# Editing an antibody Fv against Legionella Cu-Zn superoxide dismutase

The target is superoxide dismutase [Cu-Zn] from Legionella pneumophila: DDLTAPIYTTGPKPVAIGKVTFTQTPYGVLITPDLTNLPEGPHGFHLHKTADCGNHGMHAEGHYDPQNTNSHQGPYGNGHLGDLPVLYVTSNGKAMIPTLAPRLKLSDMHNLAVMIHANGDTYSDNPPQGGGGDRIACGVIK

The starting Fv, with its heavy chain (HC) and light chain (LC) each numbered sequentially: VH: QVQLQESGPGLVKPSETLSLTCTVSGFPISESYWHWVRQAPGKGLEWLGVIFSPDRAEYNTPFTSRLTISVDTSKNQFSLKLSSVTAADTAVYYCARMDEDLRLHWGQGTLVTVSS VL: EIVLTQSPDFQSVTPKEKVTITCRASQSVGNYLHWYQQKPDQSPKLLIKHATTLLSGIPSRFSGSGSGTDFTLTINSLEAEDAATYYCQQIYDTPYTFGQGTKLEIK

Co-folded model of the target and the binder:
């Protein structure tokens, strides 16, 4: 019952860069990326509320926040449920390192988009929404 | 609260470059997408372009050869340059921030007149 | 480019009557359409986001309907202060075009 999201760049000619797999565990959702062609370093990594990656990722709208917290507090806080541990890209442009989202269940994740941002994530609203910036890659969770 | 203020010369001569700056306060410029819209006197609204990141801007079709939108993160500003202007470019120019609901939040606008 | 065509271009209306303004898109924009009100010498003011959602602080006499290609802004029981020009804008894809505008006057 794993969920997957094929991931594409957000430009006008989207390019497939791999996939992200989500697996239910007793400790939350295990997130297993298999991605290429990304800039090295940590990237903001979030579920967005609309399952639509069009318009430079803007159709996905904001971070998934079913409890209307209106707050970015990272994967371990009490803010947006869709805020995930950062996606780390190694020097060869690949993201392969699994992380755990302890607040999620797979049942929370239908009809959402997963978004990769240009910059990292402070796990706070300083700067607003963690500082991820531009939406550089996106996938619809299936 | 987030505030946007357009600034620049109110008068520009034909064939020269119209240059405007939007100063953003209360919100980091890297965390949103920024638009320019204009309105010629007595006419409708005309979307000019958006900047998504320093390396990526998109422009309305008639302006692709003359318009440049850029961002200066250190000053928390973004700007518009429109080259080879004519009297048809006389308009009120608005800068705007696009939020997560795709809503535009507009500046107050600045009139630019293109005249000899 | 997605062309938005508003109807009518101009309408003179008696207070308290119902006003309907339409916006037709040249291709589907889903619900990614906004309605603005603009009074002389002012910035446009957003009334309705995503075709149907009324913004906080906007009088309940305003409503929006439609999706895809056909959209309607309705003013139930027009007030004198509603005399303005109304624009639709699609935010589905760049260029984020506007309709040509609908000017409402009070008789």
């Amino acid at each position: 019952d794993d969920l997957t999201a094929p991931i594409y760049t957000t430009g006008p000619k989207p390019v497939a860069i791999g996939k992200v797999t989500f697996t239910q565990t007793p400790y939350g959702v295990l997130i297993t990326p298999d991605l290429t062609n990304l800039p090295e370093g940590p990237h903001g990594f979030h579920l967005h509320k609309t399952a639509d990656c069009g318009n430079h990722g803007m159709h996905a709208e904001g971070h998934y926040d079913p409890q209307n917290t209106n707050s970015h507090q990272g994967p371990y806080g009490n803010g947006h449920l869709g805020d995930l541990p950062v996606l780390y890209v190694t020097s060869n442009g690949k993201a392969m390192i699994p992380t755990l989202a302890p607040r999620l269940k797979l049942s929370d994740m239908h009809n959402l988009a997963v978004m990769i941002h240009a910059n990292g994530d402070t796990y706070s609203d300083n700067p607003p929404q963690g500082g991820g910036g531009d939406r550089i890659a996106c996938g619809v969770i299936k | 609260q987030v505030q946007l203020q357009e600034s620049g010369p109110g008068l520009v001569k034909p064939s020269e470059t119209l240059s405007l700056t939007c100063t953003v306060s209360g919100f980091p410029i890297s965390e949103s997408y920024w638009h320019w819209v204009r309105q010629a006197p007595g006419k409708g609204l005309e979307w000019l372009g958006v900047i998504f990141s320093p390396d990526r801007a998109e422009y309305n079709t008639p302006f692709t050869s003359r318009l440049t939108i850029s961002v200066d993160t250190s000053k928390n500003q973004f700007s518009l340059k429109l080259s080879s202007v004519t009297a048809a470019d006389t308009a009120v120019y608005y800068c705007a921030r696009m939020d997560e609901d795709l809503r535009l939040h507009w500046g107050q606008g600045t009139l630019v007149t293109v005249s000899s | 480019e997605i062309v938005l065509t508003q109807s009518p271009d101009f309408q003179s209306v008696t207070p308290k009557e119902k006003v309907t303004i339409t916006c037709r898109a040249s291709q589907s924009v889903g619900n990614y359409l906004h309605w603005y009100q603009q009074k002389p010498d002012q910035s446009p003011k957003l009334l309705i986001k995503h075709a149907t959602t009324l913004l906080s602080g906007i009088p309940s006499r305003f409503s929006g309907s439609g999706s895809g290609t056909d959209f309607t802004l309705t003013i139930n029981s027009l007030e004198a202060e509603d005399a303005a020009t109304y624009y639709c804008q699609q935010i589905y894809d760049t260029p984020y075009t506007f309709g040509q505008g609908t000017k409402l006057e009070i008789k």

Every structure and outcome here is computed, so the comparisons reflect predicted interfaces and not measured affinities.

## Round 1: HC S30Y

HC Ser30, in CDR-H1, only grazes target Gly133 and Asp134. Replacing it with tyrosine leaves predicted affinity about the same. The ring lies against target Pro127 and Gly131, while neighbouring HC Glu31 shifts from target Gly131 and Gly133 to Pro127 and Gln129. This looks like an even exchange of contacts, and the starting design remains the reference, the best so far.

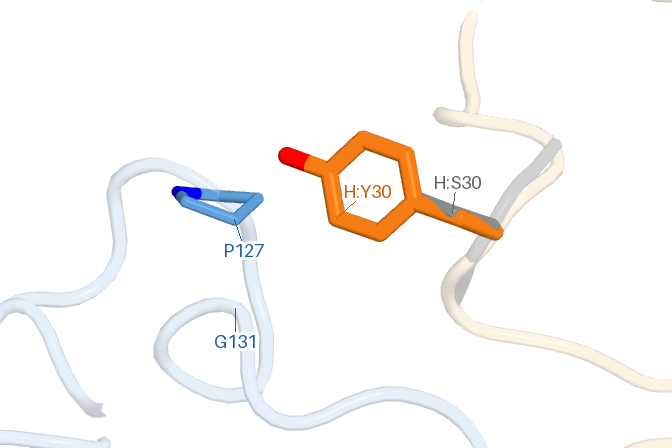
HC S30Y beside target Pro127 and Gly131, with the old side chain gray, the new one orange and target residues blue. These views use one predicted model apiece and draw its polar contacts as dashes; only those that persist from model to model count as bonds in the text.

## Round 2: HC Y33N

HC Tyr33 in CDR-H1 rests against target His56, Met58 and Asp134, and hydrogen bonds to Asp134 and the Arg135 backbone. Cutting it down to asparagine is predicted to be harmless, though it brings no gain and is not kept. HC Asn33 hardly reaches target Met58, but HC Ser53 now bonds to target Asp134 and HC Arg56 to the target Arg135 backbone. These neighbours probably cover for the missing hydroxyl.

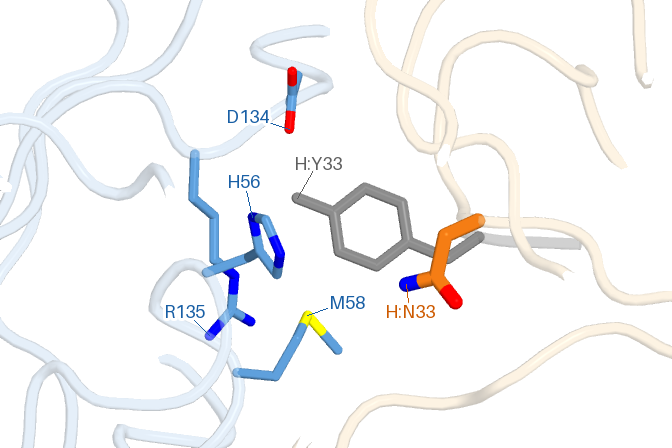
HC Y33N with target His56, Met58, Asp134 and Arg135.

## Round 3: HC R56N/E100Y

HC Arg56 in CDR-H2 leans on target His56 and hydrogen bonds to it. HC Glu100 in CDR-H3 contacts target Gly62 and bonds to Gln129. The double edit performs on a par with the reference in silico and is set aside. HC Asn56 nearly loses touch with target His56, whereas HC Tyr100 keeps the glutamate's partners and adds a hydrogen bond to target His72. A loss and a gain may cancel, or both edits may be neutral.

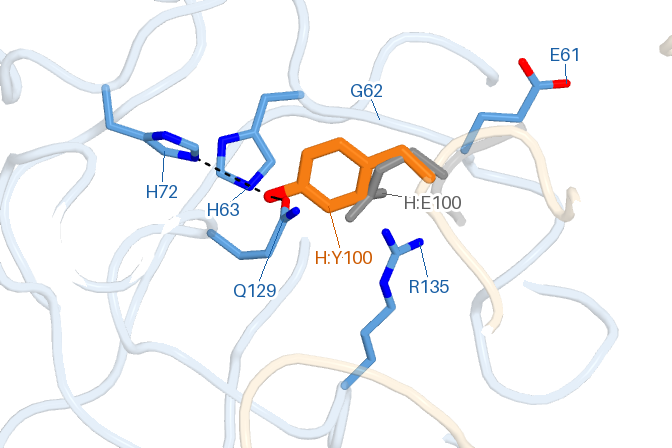
HC E100Y among target Glu61, Gly62, His63, His72, Gln129 and Arg135.

## Round 4: LC Y32R

LC Tyr32, in CDR-L1, sits against target His59 in a short helix and hydrogen bonds to its backbone. With arginine here, the Fv is predicted to bind more tightly and becomes the reference. LC Arg32 preserves those interactions and adds salt bridges to target Asp52 and Glu61. The likely advantage is that a long, positive side chain can do the tyrosine's job while also complementing an acidic patch.

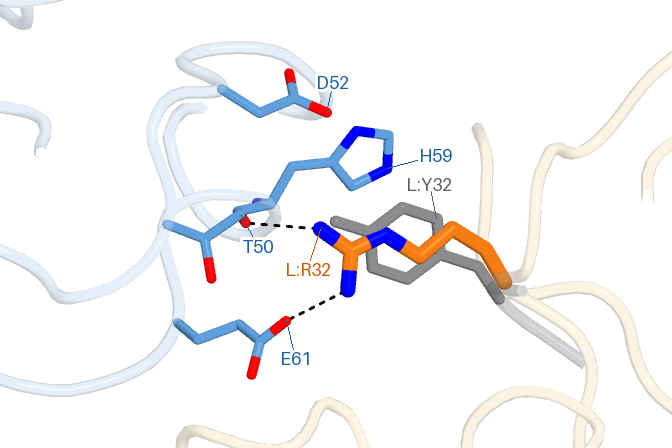
LC Y32R with target Thr50, Asp52, His59 and Glu61.

## Round 5: HC F52S

The ring of HC Phe52, in CDR-H2, lies against target His56. Predicted affinity is slightly lower with serine, so phenylalanine stays. HC Ser52 and Ser53 both hydrogen bond to target Asp134, while HC Tyr33 lets go of that residue and of the target Arg135 backbone. The new polar contacts apparently fall short of replacing what the aromatic residues provide.

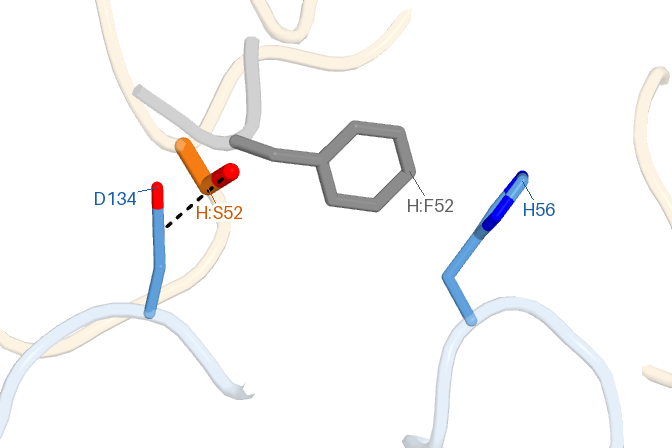
HC F52S next to target His56 and Asp134.

## Round 6: LC D93N

LC Asp93 in CDR-L3 makes only glancing contact with target Asn55. Its amide counterpart outperforms the reference in silico, and LC Asn93 is carried forward alongside LC Arg32. The contacts are unchanged and do not explain the gain. One possibility is that removing a negative charge eases longer-range repulsion from target Asp52 and Glu61.

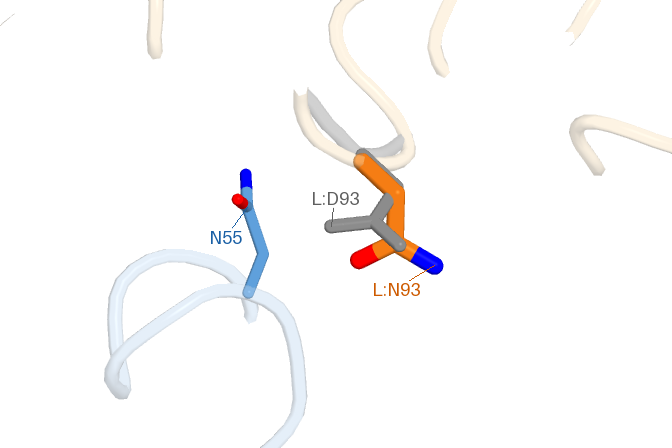
LC D93N beside target Asn55.

## Round 7: HC F52Y

This edit adds a hydroxyl to HC Phe52, the ring that meets target His56. Predicted binding is essentially unchanged, and the reference stands. Tyrosine keeps the histidine contact, which suggests that either ring serves. Elsewhere, hydrogen bonds to target Asp134 and the Thr10 backbone appear, while others to Gln129 and Asn55 disappear.

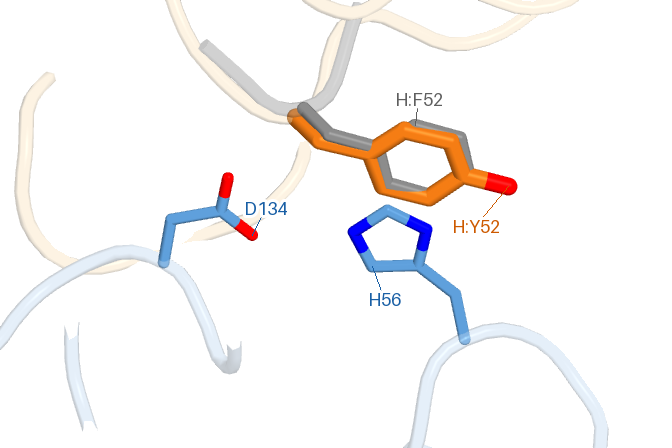
HC F52Y with target His56 and Asp134.

## Round 8: LC T94N

LC Thr94, in CDR-L3, just brushes target Asn55. Asparagine is predicted to be neither helpful nor harmful, and is not retained. It stays as marginal to the interface as threonine, so the position probably has little preference between these small, uncharged polar residues.

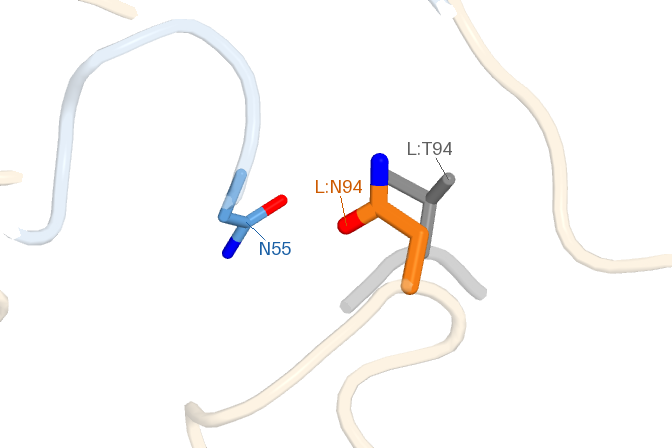
LC T94N near target Asn55.

## Round 9: HC E31D

HC Glu31 in CDR-H1 lies along a glycine-rich target loop, touching Gly131 and hydrogen bonding to the Gly133 backbone. Shortened to aspartate, it gives an Fv that is predicted to bind more weakly, so the edit is dropped. HC Asp31 still touches target Gly131 but lacks the backbone bond, and HC Tyr33 and Arg56 lose their packing against target His56. Reach may matter, although that bond alone is a poor explanation, since it also vanishes without penalty in rounds 1 and 3.

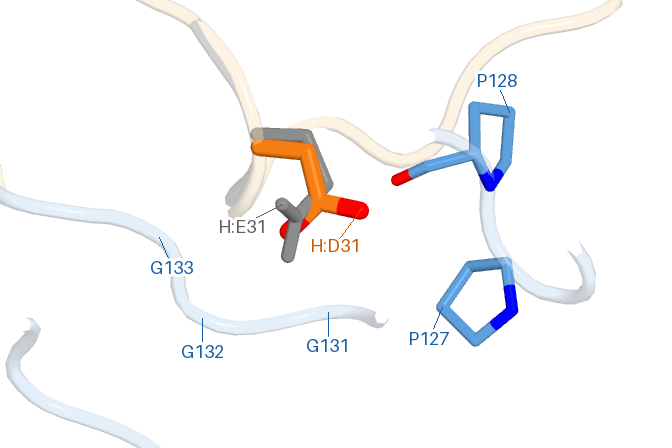
HC E31D along target Pro127, Pro128 and Gly131 to Gly133.

## Round 10: HC E31D/LC R32Y

Aspartate again replaces HC Glu31 at target Gly131 and Gly133. Tyrosine also replaces LC Arg32, which in the current reference holds target His59 and forms a salt bridge with Glu61. Predicted affinity is far lower, and neither edit is kept. HC Asp31 moves to target Pro127 and the Gln129 backbone, while LC Tyr32 retains target His59 without the salt bridge. The drop exceeds that in round 9, suggesting an added cost from losing the positive charge.

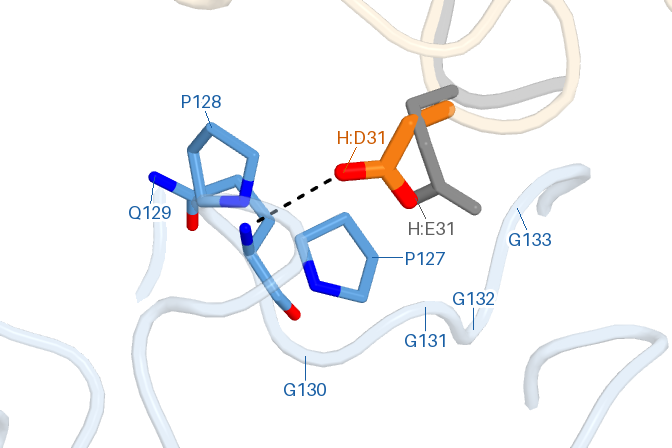
HC E31D with the target loop from Pro127 to Gly133.

## Round 11: HC S30N/LC N93D

Both positions are peripheral, with HC Ser30 skimming target Gly133 and Asp134 and LC Asn93 skimming target Asn55. The pair underperforms in silico and is discarded. The new side chains remain peripheral, HC Asn30 adding only a faint contact with target Asn119. Restoring the negative charge at LC position 93 is a plausible cause given round 6, but HC S30N is not tested alone and may contribute.

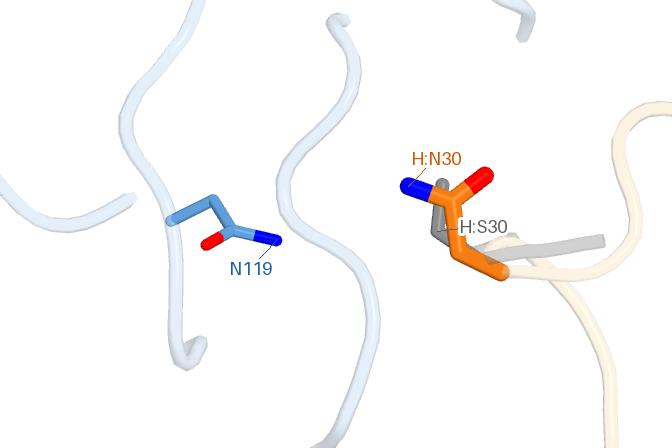
HC S30N beside target Asn119.

## Round 12: HC F52S

Serine again replaces the HC Phe52 ring at target His56, now with LC Asn93 present. The edit is predicted to be harmful, more plainly than in round 5, and the reference holds. HC Ser52 bonds to target Asp134, while HC Tyr33 loses its hold on target Asp134 and His56. The ring at HC position 52 may therefore both cover the histidine and help seat the nearby tyrosine.

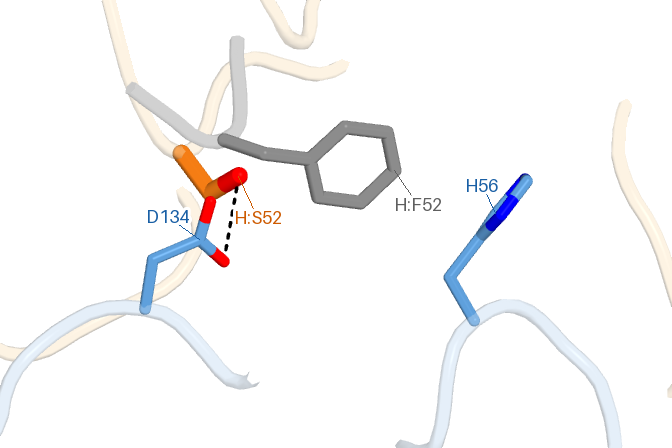
HC F52S with target His56 and Asp134.

## Round 13: HC E31Y

HC Glu31, which meets target Gly131 and the Gly133 backbone, becomes a bulky aromatic. This variant is predicted to bind more weakly, so glutamate stays. The tyrosine spreads over target Pro127, Gly131 and Gly133 without the hydrogen bond, and HC Tyr33 and Arg56 again lose packing against target His56. Since aspartate also falls short, the site seems to prefer glutamate's combination of length, flexibility and charge.

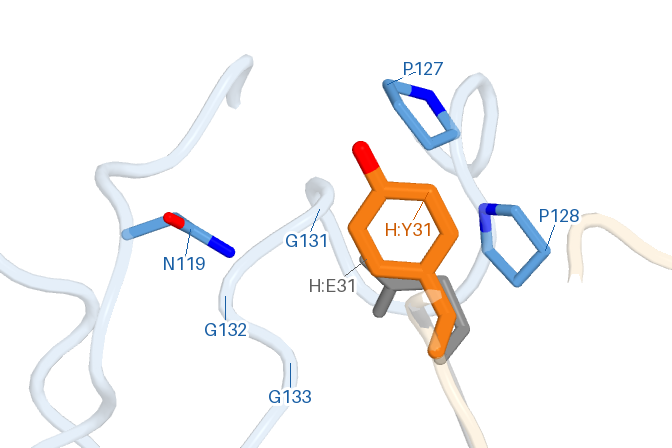
HC E31Y among target Asn119, Pro127, Pro128 and Gly131 to Gly133.

## Round 14: HC R56N

In the current reference, HC Arg56 lies against target His56, hydrogen bonds to it and to Thr10, and forms a salt bridge with Asp134. Asparagine leaves predicted affinity about level and is not adopted. It keeps only faint contacts with target His56 and Asp134. The arginine's interactions seem to be worth little overall, perhaps because they only just repay the cost of ordering and desolvating it.

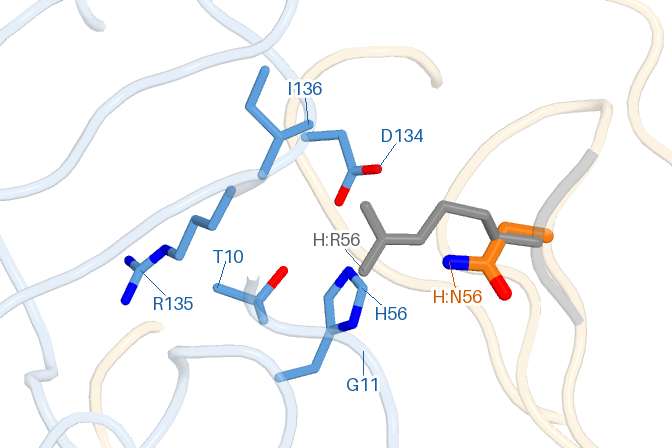
HC R56N with target Thr10, Gly11, His56 and Asp134 to Ile136.

## Round 15: HC E31Y/LC R32Y

Tyrosines replace both HC Glu31, at target Gly131 and Gly133, and LC Arg32, at target His59 and Glu61. The combination underperforms by a wide margin in silico and is rejected. HC Tyr31 rests on target Pro127 and Gly131 with no hydrogen bond, and LC Tyr32 keeps target His59 but cannot form the salt bridge. As in round 10, penalties at separate parts of the interface appear to accumulate.

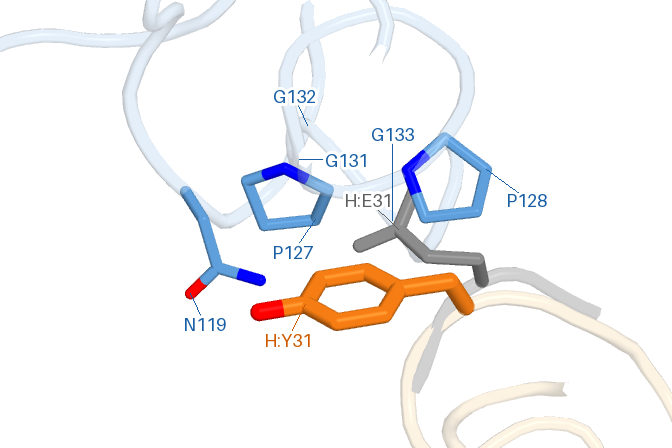
HC E31Y beside target Asn119, Pro127, Pro128 and Gly131 to Gly133.

## Round 16: HC E58V

HC Glu58 in CDR-H2 has only a light contact with target Pro12. Valine is predicted to be slightly harmful and is not kept. It just reaches target His56, while HC Tyr33 loses its contact with that histidine and its hydrogen bond to target Asp134. The small cost may be indirect, arising from this rearrangement.

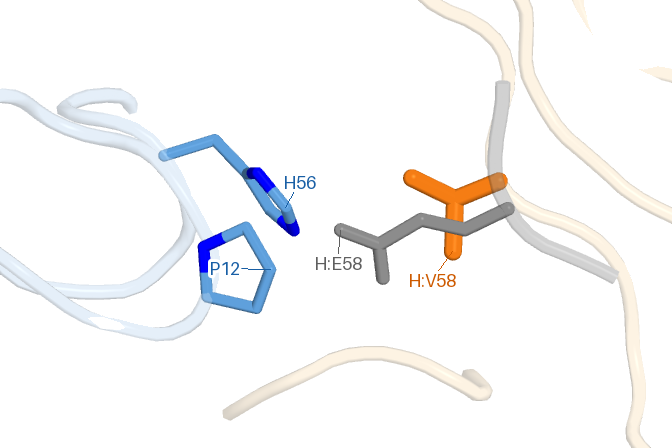
HC E58V with target Pro12 and His56.

## Round 17: LC R32Y

LC Arg32, the partner of target His59 and Glu61, now reverts to tyrosine on its own. Predicted affinity is lower, so arginine remains. The tyrosine keeps the interactions with target His59 and even hydrogen bonds to Asp52, but the Glu61 salt bridge is gone. Together with round 4, this suggests that a neutral donor is no substitute for a positive charge here.

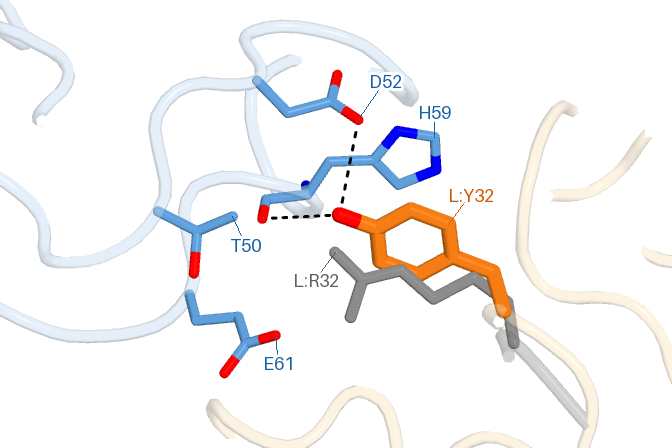
LC R32Y among target Thr50, Asp52, His59 and Glu61.

## Round 18: LC Y92R

LC Tyr92 in CDR-L3 lies against target His59 and hydrogen bonds to it through its own backbone. The arginine variant is predicted to bind about as tightly as the reference, which stays in place. LC Arg92 keeps the backbone bond and gains a salt bridge to target Asp52, but gives up the packing against His59. These probably offset each other, so extra positive charge is not automatically a gain.

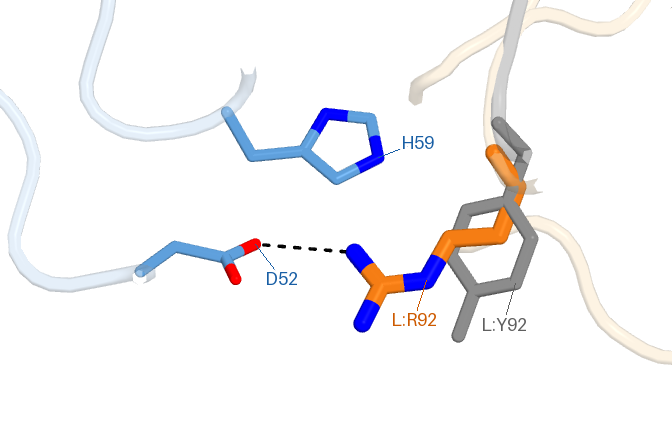
LC Y92R with target Asp52 and His59.

## Round 19: HC F52Y/L104F

HC Phe52 contacts target His56, whereas HC Leu104 in CDR-H3 has no consistent contact with the target. Together the edits are predicted to be helpful, and both enter the reference. HC Tyr52 still lies against target His56 and HC Phe104 still makes no lasting contact, so the contacts do not explain the gain. Because HC F52Y alone is neutral in round 7, HC Phe104 probably matters, by itself or with the tyrosine, perhaps by supporting the shape of CDR-H3.

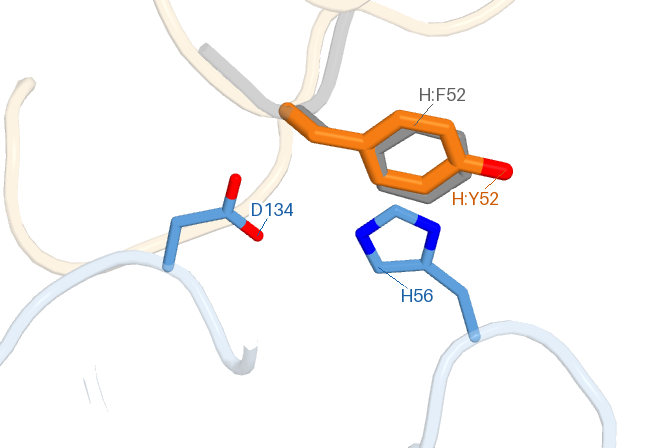
HC F52Y beside target His56 and Asp134.

## The resulting design

The best design carries HC F52Y/L104F and LC Y32R/D93N. It is predicted to bind far more tightly than the starting Fv, and its interface is modelled with confidence.

Its sequence is: VH: QVQLQESGPGLVKPSETLSLTCTVSGFPISESYWHWVRQAPGKGLEWLGVIYSPDRAEYNTPFTSRLTISVDTSKNQFSLKLSSVTAADTAVYYCARMDEDLRFHWGQGTLVTVSS VL: EIVLTQSPDFQSVTPKEKVTITCRASQSVGNRLHWYQQKPDQSPKLLIKHATTLLSGIPSRFSGSGSGTDFTLTINSLEAEDAATYYCQQIYNTPYTFGQGTKLEIK

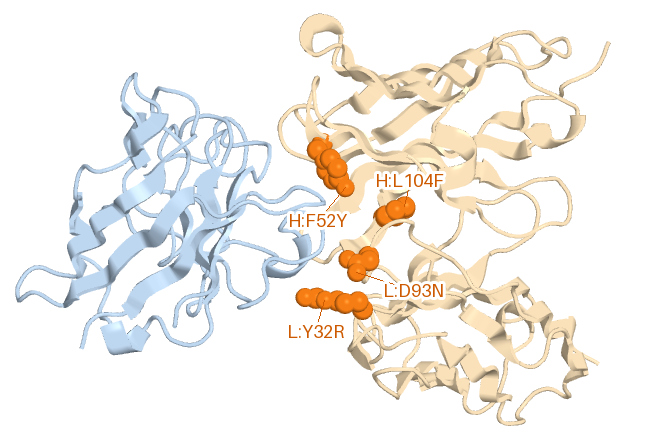
The whole final complex, with the target pale blue, the Fv pale orange and side chains that differ from the start as orange spheres.

## What this target wants from a binder

The predictions most clearly favor arginine at LC position 32, where it holds target His59 and pairs with Glu61. Nearby they prefer neutral asparagine to aspartate at LC position 93, while LC position 92 accepts tyrosine or arginine. On the heavy chain they favor glutamate at position 31, against the target's glycine-rich loop, and an aromatic ring at position 52, against target His56, with HC Tyr52 and Phe104 the best pairing tried.

The modelled interface also rests on HC Phe27 and Pro28 at target Pro128, HC Met98 and Leu102 at target Met58, and LC Ile91 and Tyr96 at target Asn55, although no edit tests these. HC Tyr33 and Arg56 look well connected, yet each can become asparagine with little predicted change.

The predictions argue against removing the positive charge at LC position 32, restoring the acid at LC position 93, putting aspartate or tyrosine at HC position 31, and shrinking HC position 52 to serine. Valine at HC position 58 is mildly disfavored. The largest predicted losses come from giving up HC Glu31 and LC Arg32 together.